Student: Which surface does the binder cover on this acyl carrier protein from a Cloacimonadota bacterium?
Target sequence: MSVFERVKKIITDVMAVKETEVSAETSLANDLGADSLDYIALLQELEAEFNIQIPDADAQKLKTVEDTVKYIERKVNNKG
Starting nanobody: EVQLVESGGGLVQPGGSLRLSCAASGGTLEFGITGWFRQAPGKEREFVAAISTTLGRTAYADSVKGRFTISADNSKNTAYLQMNSLKPEDTAVYYCAKYRSGSNWDWGQGTLVTVSS

Computed backbone of the complex, before any changes:
């Protein structure tokens, strides 16, 4: 599965939203209603799924699904 | 599953402080998210605070920011909620919870906090 599809799966699981609600432009806070608990759970699931660490300074820049996917792609590519 | 036992609840005057404890057994709190939730009479259970031990992240509900502090002591397998500047609207049963995955949590039985003059 692509990074996008893996991220989308995690978002739908953590936030209990439909896959049809999640697109690249989707805002986690504004469109899906993510609160601070949703973010902390999402970050943990992403770190575990991709075997990466997301520092808080980077995490606060991840506003949309696309922001998140691009960040993960960068981290995974630079890791290896 | 992790078994969770909350303690430290009680009656306190407005402006007072309490520290809640959540002792865990059957698993560790160290590698995950531990949270506190509360449920006031006639209301739905609401998020209060959480701590992730992987990167030390904390999260707080807006209503408690600056007044409540979540912490953990991994050597005691225990999480804490320090509650300062308590208000009558903080009156609730407080639940400790351990995150598993998705929207699933292991829950404790709760400890009652009453803030009343």
């Amino acid at each position: 599965m692509s990074v996008f599809e893996r991220v989308k799966k995690i978002i739908t699981d953590v936030m209990a939203v439909k896959e049809t609600e999640v697109s690249a432009e989707t805002s986690l806070a504004n469109d899906l209603g993510a609160d601070s608990l949703d973010y902390i759970a999402l970050l943990q699931e992403l770190e575990a799924e991709f075997n990466i660490q997301i520092p808080d300074a980077d995490a606060q820049k991840l506003k949309t699904v696309e922001d998140t996917v691009k960040y993960i792609e960068r981290k995974v590519n630079n890791k290896g | 599953e992790v078994q969770l036992v909350e303690s430290g609840g009680g009656l306190v005057q407005p402006g007072g402080s309490l520290r809640l404890s959540c002792a865990a057994s059957g698993g560790t709190l160290e590698f995950g998210i531990t949270g506190w939730f509360r449920q006031a009479p006639g209301k739905e259970r609401e998020f209060v605070a959480a701590i992730s031990t992987t990167l030390g992240r904390t999260a707080y509900a807006d209503s408690v920011k600056g007044r409540f502090t979540i912490s953990a002591d991994n050597s005691k397998n225990t999480a804490y909620l320090q509650m300062n500047s308590l208000k009558p609207e903080d009156t609730a049963v407080y639940y400790c919870a351990k995150y598993r995955s998705g929207s699933n949590w292991d829950w404790g039985q709760g400890t009652l906090v009453t803030v009343s003059s």

Tutor: Mostly one helix, with hydrophobic Leu37, Ile40 and Leu43 near acidic Glu45 and Glu47. Numbering runs sequentially along each chain, without an antibody scheme. All complexes here are modelled, and all binding outcomes are predictions drawn from them.

Student: What about the nanobody with leucine in place of Ile33 and phenylalanine in place of Ile51?

Tutor: Ile33, in CDR1, rests on the target's Ile40, Ala41 and Gln44; Ile51, in CDR2, grazes Ile40. The pair is predicted to be tolerated, ranking about level, so the start remains the working design. Leucine loses Gln44, and phenylalanine stays peripheral.

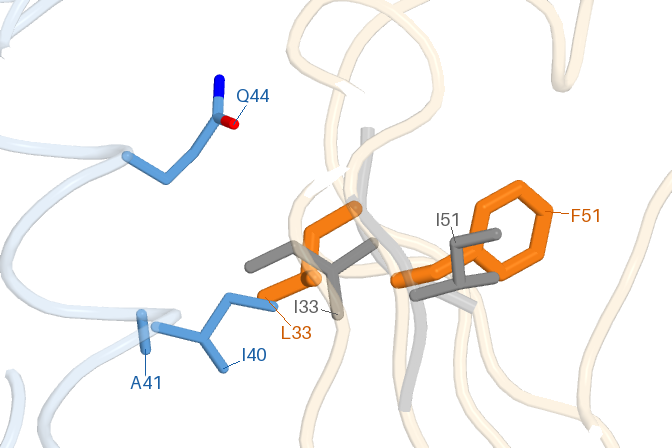
Leu33 and Phe51 near Ile40, Ala41 and Gln44, with old side chains gray, new ones orange and target residues blue. Throughout, dashed lines are the polar contacts of just the one model drawn; the text follows the consensus of the predictions, so the two can differ.

Student: And leucine in place of Gly32, with tryptophan in place of Tyr99?

Tutor: Gly32 skims the target's Gln44. Tyr99, in CDR3, lies against Ala41 and hydrogen-bonds to Glu45. This mutant ranks worse. It has no reliable pose, so crowding by either larger residue is only a guess.

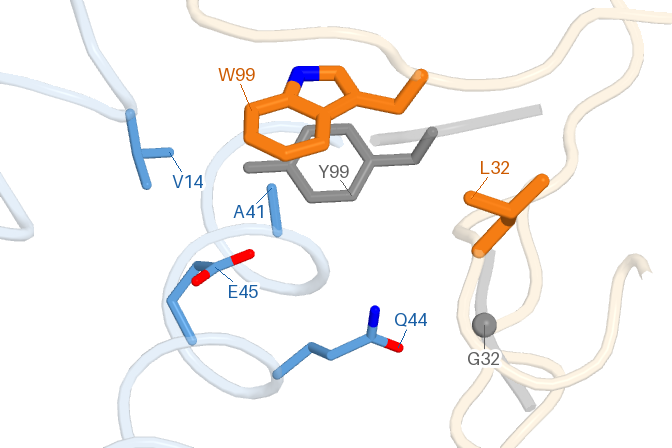
Trp99 and Leu32 with the target's Ala41, Gln44 and Glu45.

Student: Threonine in place of Leu55 and arginine in place of Ser103?

Tutor: Leu55 leans on the target's Ile54, while Ser103 hardly reaches Asp13 and Val14. Predicted affinity increases, making this the working design. Thr55 only brushes Glu47, but Arg103 hydrogen-bonds to Val14's backbone and lies against Ala16. Its reach plausibly helps, though the mutations aren't separated.

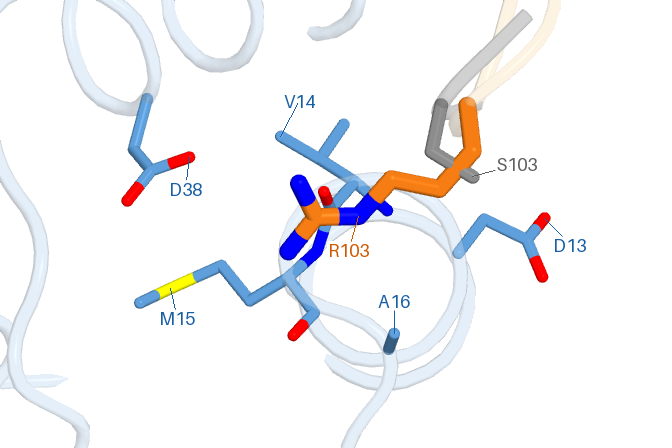
Arg103 with the target's Val14, Ala16 and Asp38.

Student: Lysine in place of Arg57, plus tyrosine in place of Arg103?

Tutor: Arg57 covers the target's Ile40 and Leu43, forms salt bridges with Glu47 and Asp56, and hydrogen-bonds to Ile54's backbone. Arg103 holds Val14 and Ala16. The mutant scores far below the working design. No dependable pose emerges, and either lost arginine could matter.

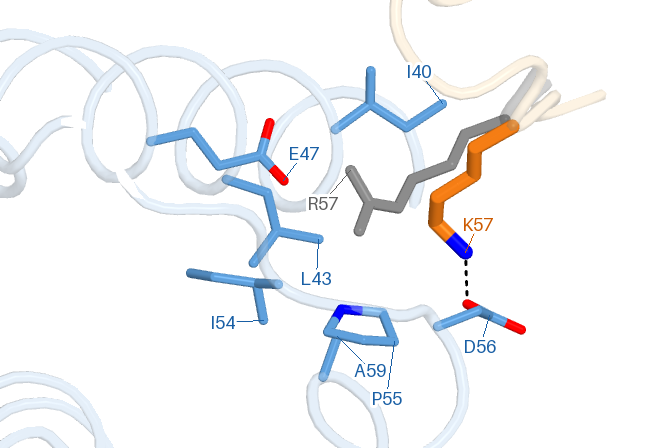
Lys57 with the target's Ile40, Glu47 and Asp56.

Student: Leucine in place of Ile33, glycine in place of Ala59 and aspartate in place of Tyr99?

Tutor: Ile33 and Tyr99 flank the target's Ala41, Tyr99 also bonds to Glu45, and the nanobody's Ala59 meets Ser36 and Ile40. The modelled interface deteriorates. Glycine barely reaches its neighbours, Asp99 has no lasting contact, and the nanobody's Gly102 loses its backbone bond to Glu45. Aspartate may be repelled by that glutamate.

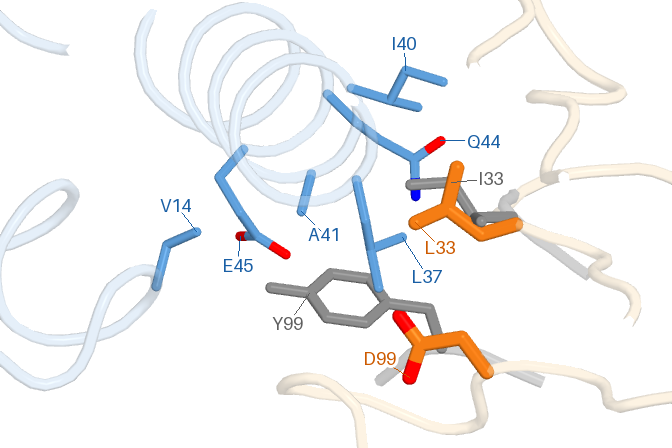
Leu33 and Asp99 with the target's Ile40, Ala41 and Glu45.

Student: What of phenylalanine in place of Tyr99 and tyrosine in place of Arg103?

Tutor: The old side chains hydrogen-bond to the target's Glu45 and Val14, respectively. The combination is predicted to be severely damaging. Phenylalanine lacks the bonding hydroxyl and tyrosine the positive charge, but without a trustworthy pose the cause stays open.

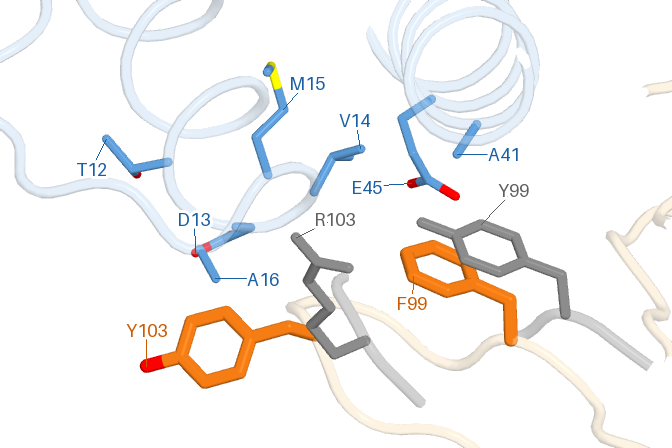
Tyr103 and Phe99 with the target's Val14, Ala41 and Glu45.

Student: Valine in place of Phe31 and leucine in place of Arg57?

Tutor: Phe31 grazes the target's Gln44; Arg57 spans Ile40, Leu43, Glu47, Ile54 and Asp56. This one ranks worse. Val31 makes no steady contact, and Leu57 keeps only packing against Ile40 and Asp56, perhaps too little here to offset the lost polar bonds.

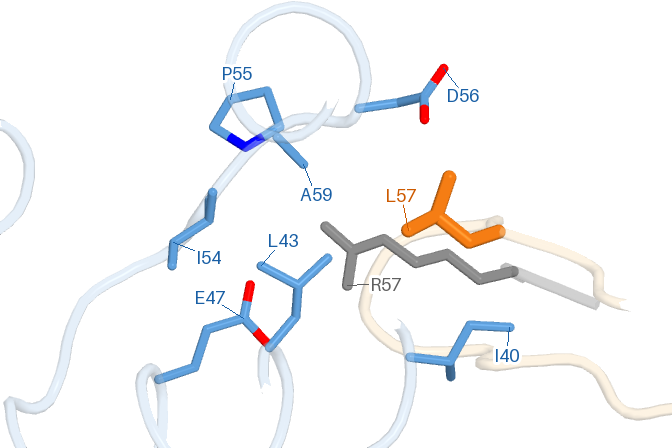
Leu57 with the target's Ile40, Glu47 and Asp56.

Student: Serine in place of Gly32, alanine in place of Ser101 and tryptophan in place of Gly102?

Tutor: Gly32 and Ser101 lightly touch the target's Gln44 and Glu45, respectively, and Gly102's backbone bonds to Glu45. Predicted affinity decreases. Ser32 and Ala101 remain marginal, while Trp102 lies on Asp13 and Glu45 without that bond. Glycine's flexibility may be what permits it.

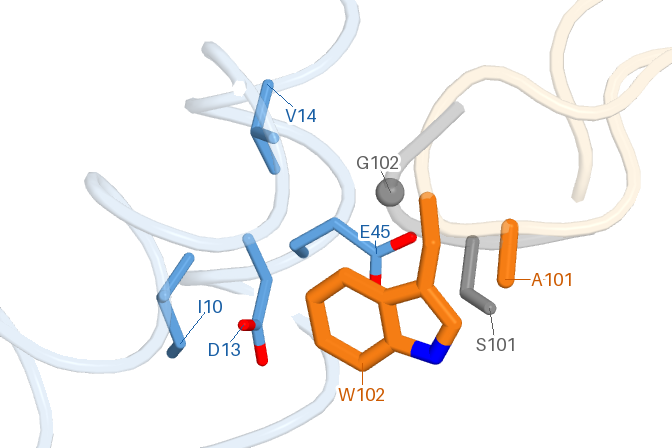
Trp102 and Ala101 with the target's Asp13 and Glu45.

Student: Arginine in place of Phe31, leucine in place of Ile33 and isoleucine in place of Arg57?

Tutor: Phe31 skims the target's Gln44, Ile33 covers Ile40, Ala41 and Gln44, and Arg57 supplies salt bridges to Glu47 and Asp56. The mutant scores above the working design and replaces it. Arg31 stays marginal, Leu33 keeps the same partners, and Ile57 rests on Ile40 and Asp56. The nanobody's Phe37, Ala50 and Thr54 gain packing on Leu37, Ile40 and Gln53, respectively. Those salt bridges are thus dispensable, perhaps through a closer overall fit. Leu57 had the same partners as Ile57, so that position's contacts don't explain the difference.

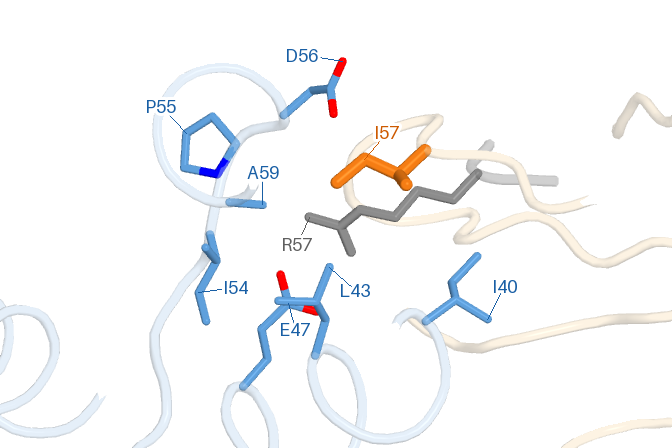
Ile57 with the target's Ile40, Leu43 and Asp56.

Student: Leucine in place of Ser52 and arginine in place of Ser101?

Tutor: Ser52 barely meets the target's Ile40 and Glu47, and Ser101 barely meets Glu45. The modelled interface improves, and both mutations enter the working design. Leu52 settles against Ile40, Leu43 and Gln44, while the nanobody's Ile57 reaches Leu43 and its Thr54 hydrogen-bonds to Glu47. With Arg101 still peripheral, filling the hydrophobic patch is the likelier explanation.

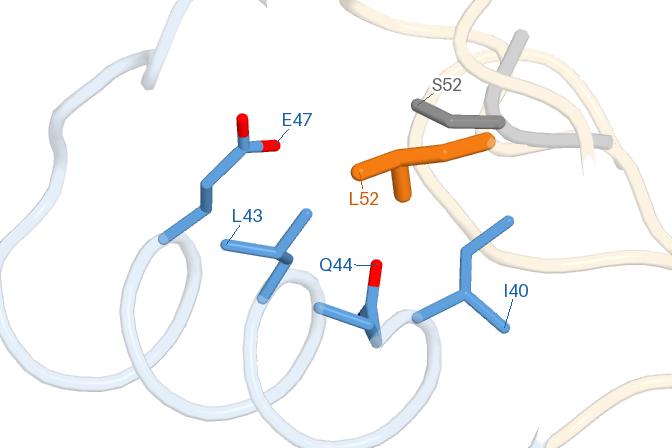
Leu52 with the target's Ile40, Leu43 and Gln44.

Student: Proline in place of Ile57, asparagine in place of Thr58 and lysine in place of Arg103?

Tutor: Ile57 covers the target's Ile40, Leu43 and Asp56, and Thr58 grazes Ile40. Arg103 holds Val14 and Ala16 and by now forms a salt bridge with Asp38. The mutant ranks far worse. Pro57 leaves Ile40, Asn58 stays marginal, and Lys103 makes only glancing contacts, suggesting that charge alone cannot replace arginine's branched, hydrogen-bonding tip.

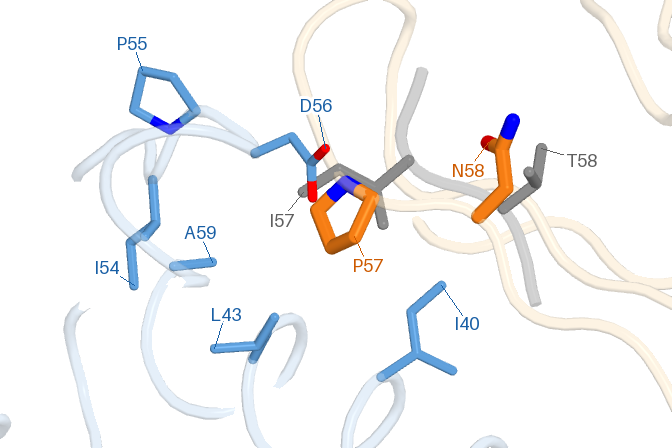
Pro57 and Asn58 with the target's Ile40, Leu43 and Asp56.

Student: Tyrosine in place of Leu33 and tyrosine in place of Arg103?

Tutor: Leu33 sits on the target's Ile40, Ala41 and Gln44; Arg103 links Val14, Ala16 and Asp38. Predicted affinity decreases sharply. The pose is too uncertain to implicate either ring.

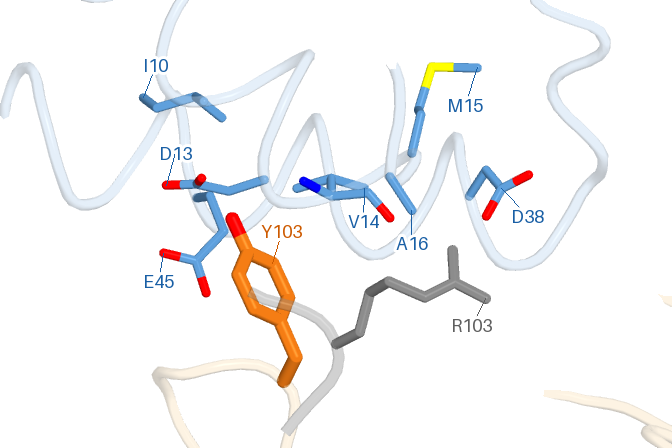
Tyr103 with the target's Val14, Ala16 and Asp38.

Student: Suppose it is valine in place of Leu33, with tyrosine in place of Arg103?

Tutor: Starting from those same contacts, the mutant scores far below the working design. Shorter Val33 misses the target's Ala41. Tyr103 hydrogen-bonds to Asp13 but gives up the Val14 backbone bond and Asp38 salt bridge, and CDR2 loses some packing on Ile40 and Leu43. The new bond apparently cannot compensate.

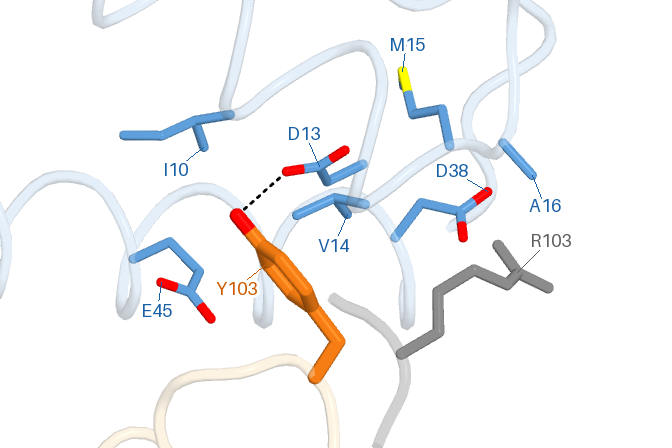
Tyr103 with the target's Asp13, Val14 and Glu45.

Student: Glutamine in place of Leu33, valine in place of Ile51 and tyrosine in place of Arg103?

Tutor: Leu33 and Arg103 begin as before, and Ile51 brushes the target's Ile40. The modelled interface deteriorates greatly. Gln33 hydrogen-bonds to Gln44 but loses Ala41, Val51 remains marginal, and Tyr103 packs without bonding. The nanobody's Gly102 also releases Glu45. Tyr103 is a recurring suspect, though it never appears alone.

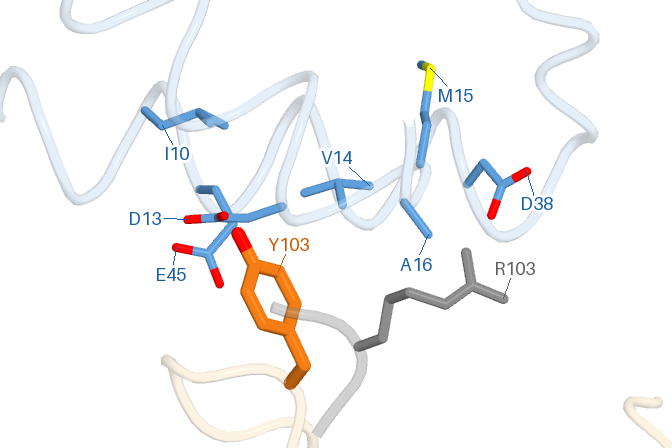
Tyr103 with the target's Asp13, Val14 and Asp38.

Student: Alanine in place of Ile57 and proline in place of Ala59?

Tutor: Ile57 lies over the target's Ile40, Leu43 and Asp56, and the nanobody's Ala59 over Ser36 and Ile40. These mutations are predicted to be highly damaging. Ala57 scarcely reaches the target, Pro59 loses Ser36, and the nanobody's Ala50 and Thr54 lose packing too. Alanine probably leaves a gap, and proline may distort the backbone.

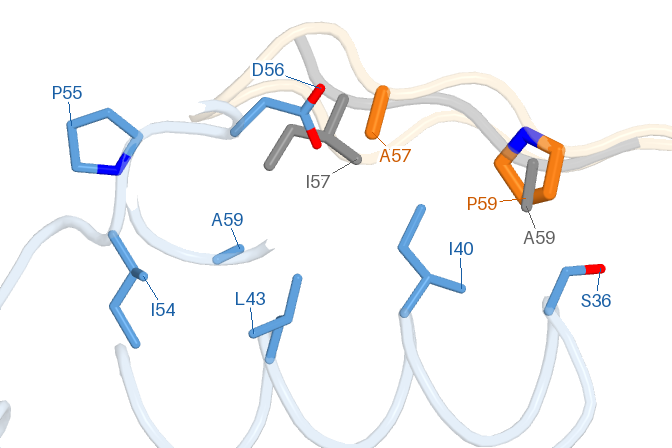
Ala57 and Pro59 with the target's Ser36, Ile40 and Leu43.

Student: Isoleucine in place of Glu30, serine in place of Thr54 and tyrosine in place of Arg101?

Tutor: Glu30 has no stable partner, Thr54 bonds to the target's Glu47 and touches Gln53, and Arg101 skims Glu45. Predicted affinity is essentially unchanged, so the working design stays. Serine keeps the hydroxyl and both contacts, while the other positions remain peripheral, which probably explains the tolerance.

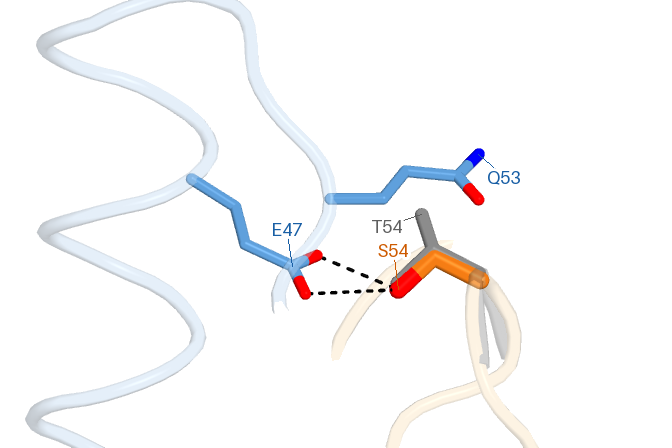
Ser54 with the target's Glu47 and Gln53.

Student: Isoleucine in place of Thr54 and lysine in place of Ile57?

Tutor: Thr54 engages the target's Glu47 and Gln53; Ile57 covers Ile40, Leu43 and Asp56. This mutant ranks much worse. The nanobody's new Ile54 cannot bond to Glu47, and Lys57 gains a salt bridge with Asp56 but leaves Ile40. Either loss could outweigh that gain.

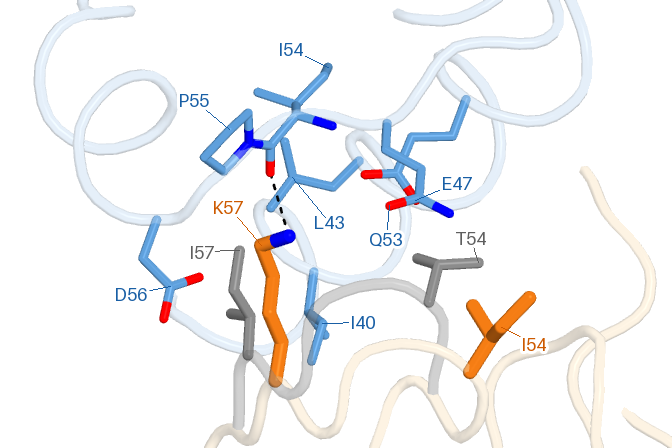
Lys57 and the nanobody's Ile54 with the target's Ile40, Glu47 and Asp56.

Student: Phenylalanine in place of Leu33 and glycine in place of Arg103?

Tutor: Leu33 rests on the target's Ile40, Ala41 and Gln44, and Arg103 holds Val14, Ala16 and Asp38. Predicted affinity decreases steeply. There is no credible pose, though glycine clearly lacks a side chain to make arginine's contacts.

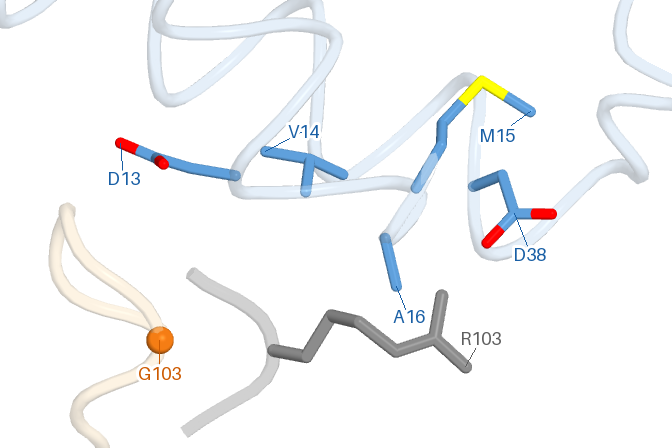
Gly103 with the target's Val14, Ala16 and Asp38.

Student: And phenylalanine in place of Leu33 with serine in place of Ala50?

Tutor: Both old residues contact the target's Ile40, with Leu33 also on Ala41 and Gln44. The mutant scores far below the working design, again without a reliable pose. Arg103 is intact, so suspicion falls on an oversized ring at 33 or a polar group at 50.

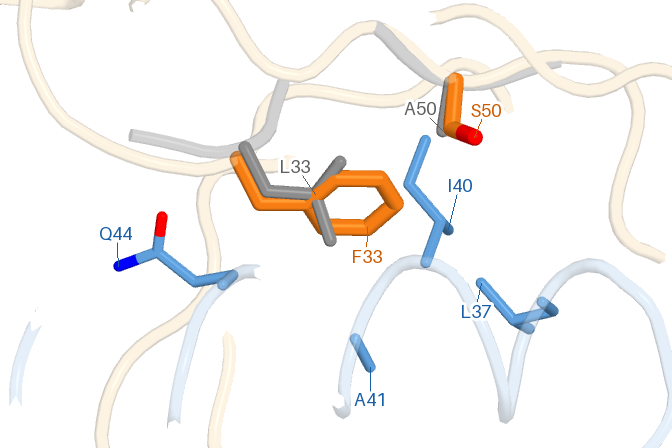
Phe33 and Ser50, laid onto the earlier design's pose, with the target's Leu37, Ile40, Ala41 and Gln44.

Student: Which design is best overall?

Tutor: The working design, carrying Arg31, Leu33, Leu52, Thr55, Ile57, Arg101 and Arg103. It ranks far better than the start, with a confidently predicted interface.
Final sequence: EVQLVESGGGLVQPGGSLRLSCAASGGTLERGLTGWFRQAPGKEREFVAAILTTTGITAYADSVKGRFTISADNSKNTAYLQMNSLKPEDTAVYYCAKYRRGRNWDWGQGTLVTVSS

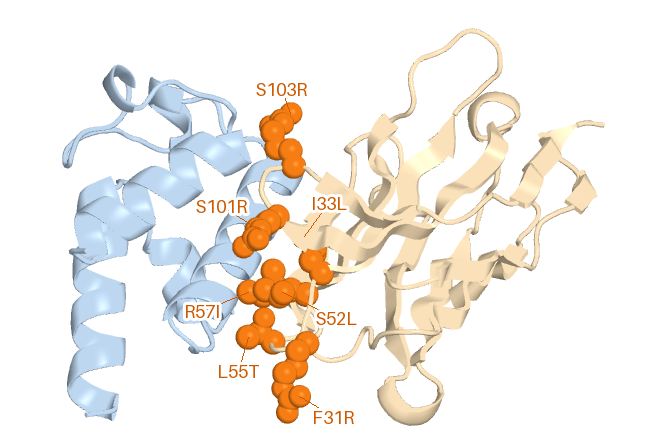
The whole final complex, target pale blue and nanobody pale orange, with side chains that differ from the start as orange spheres.

Student: What does this target want from a binder?

Tutor: The predictions favor aliphatic side chains over its Ile40 and Leu43: the nanobody's Leu33, Leu52 and Ile57, supported by small Ala50 and Ala59. The nanobody's Phe37, Phe47 and Trp105 cover the target's Leu37, though none is varied. Around that core, they favor a small hydroxyl-bearing residue at 54 for the target's Glu47, Tyr99 and Gly102 for Glu45, and Arg103 for Val14's backbone and Asp38. Positions 30 and 101 look permissive. They disfavor aromatic rings at 33, alanine, proline or lysine at 57, and replacing Tyr99 or Arg103, although all these lessons come from combined mutations.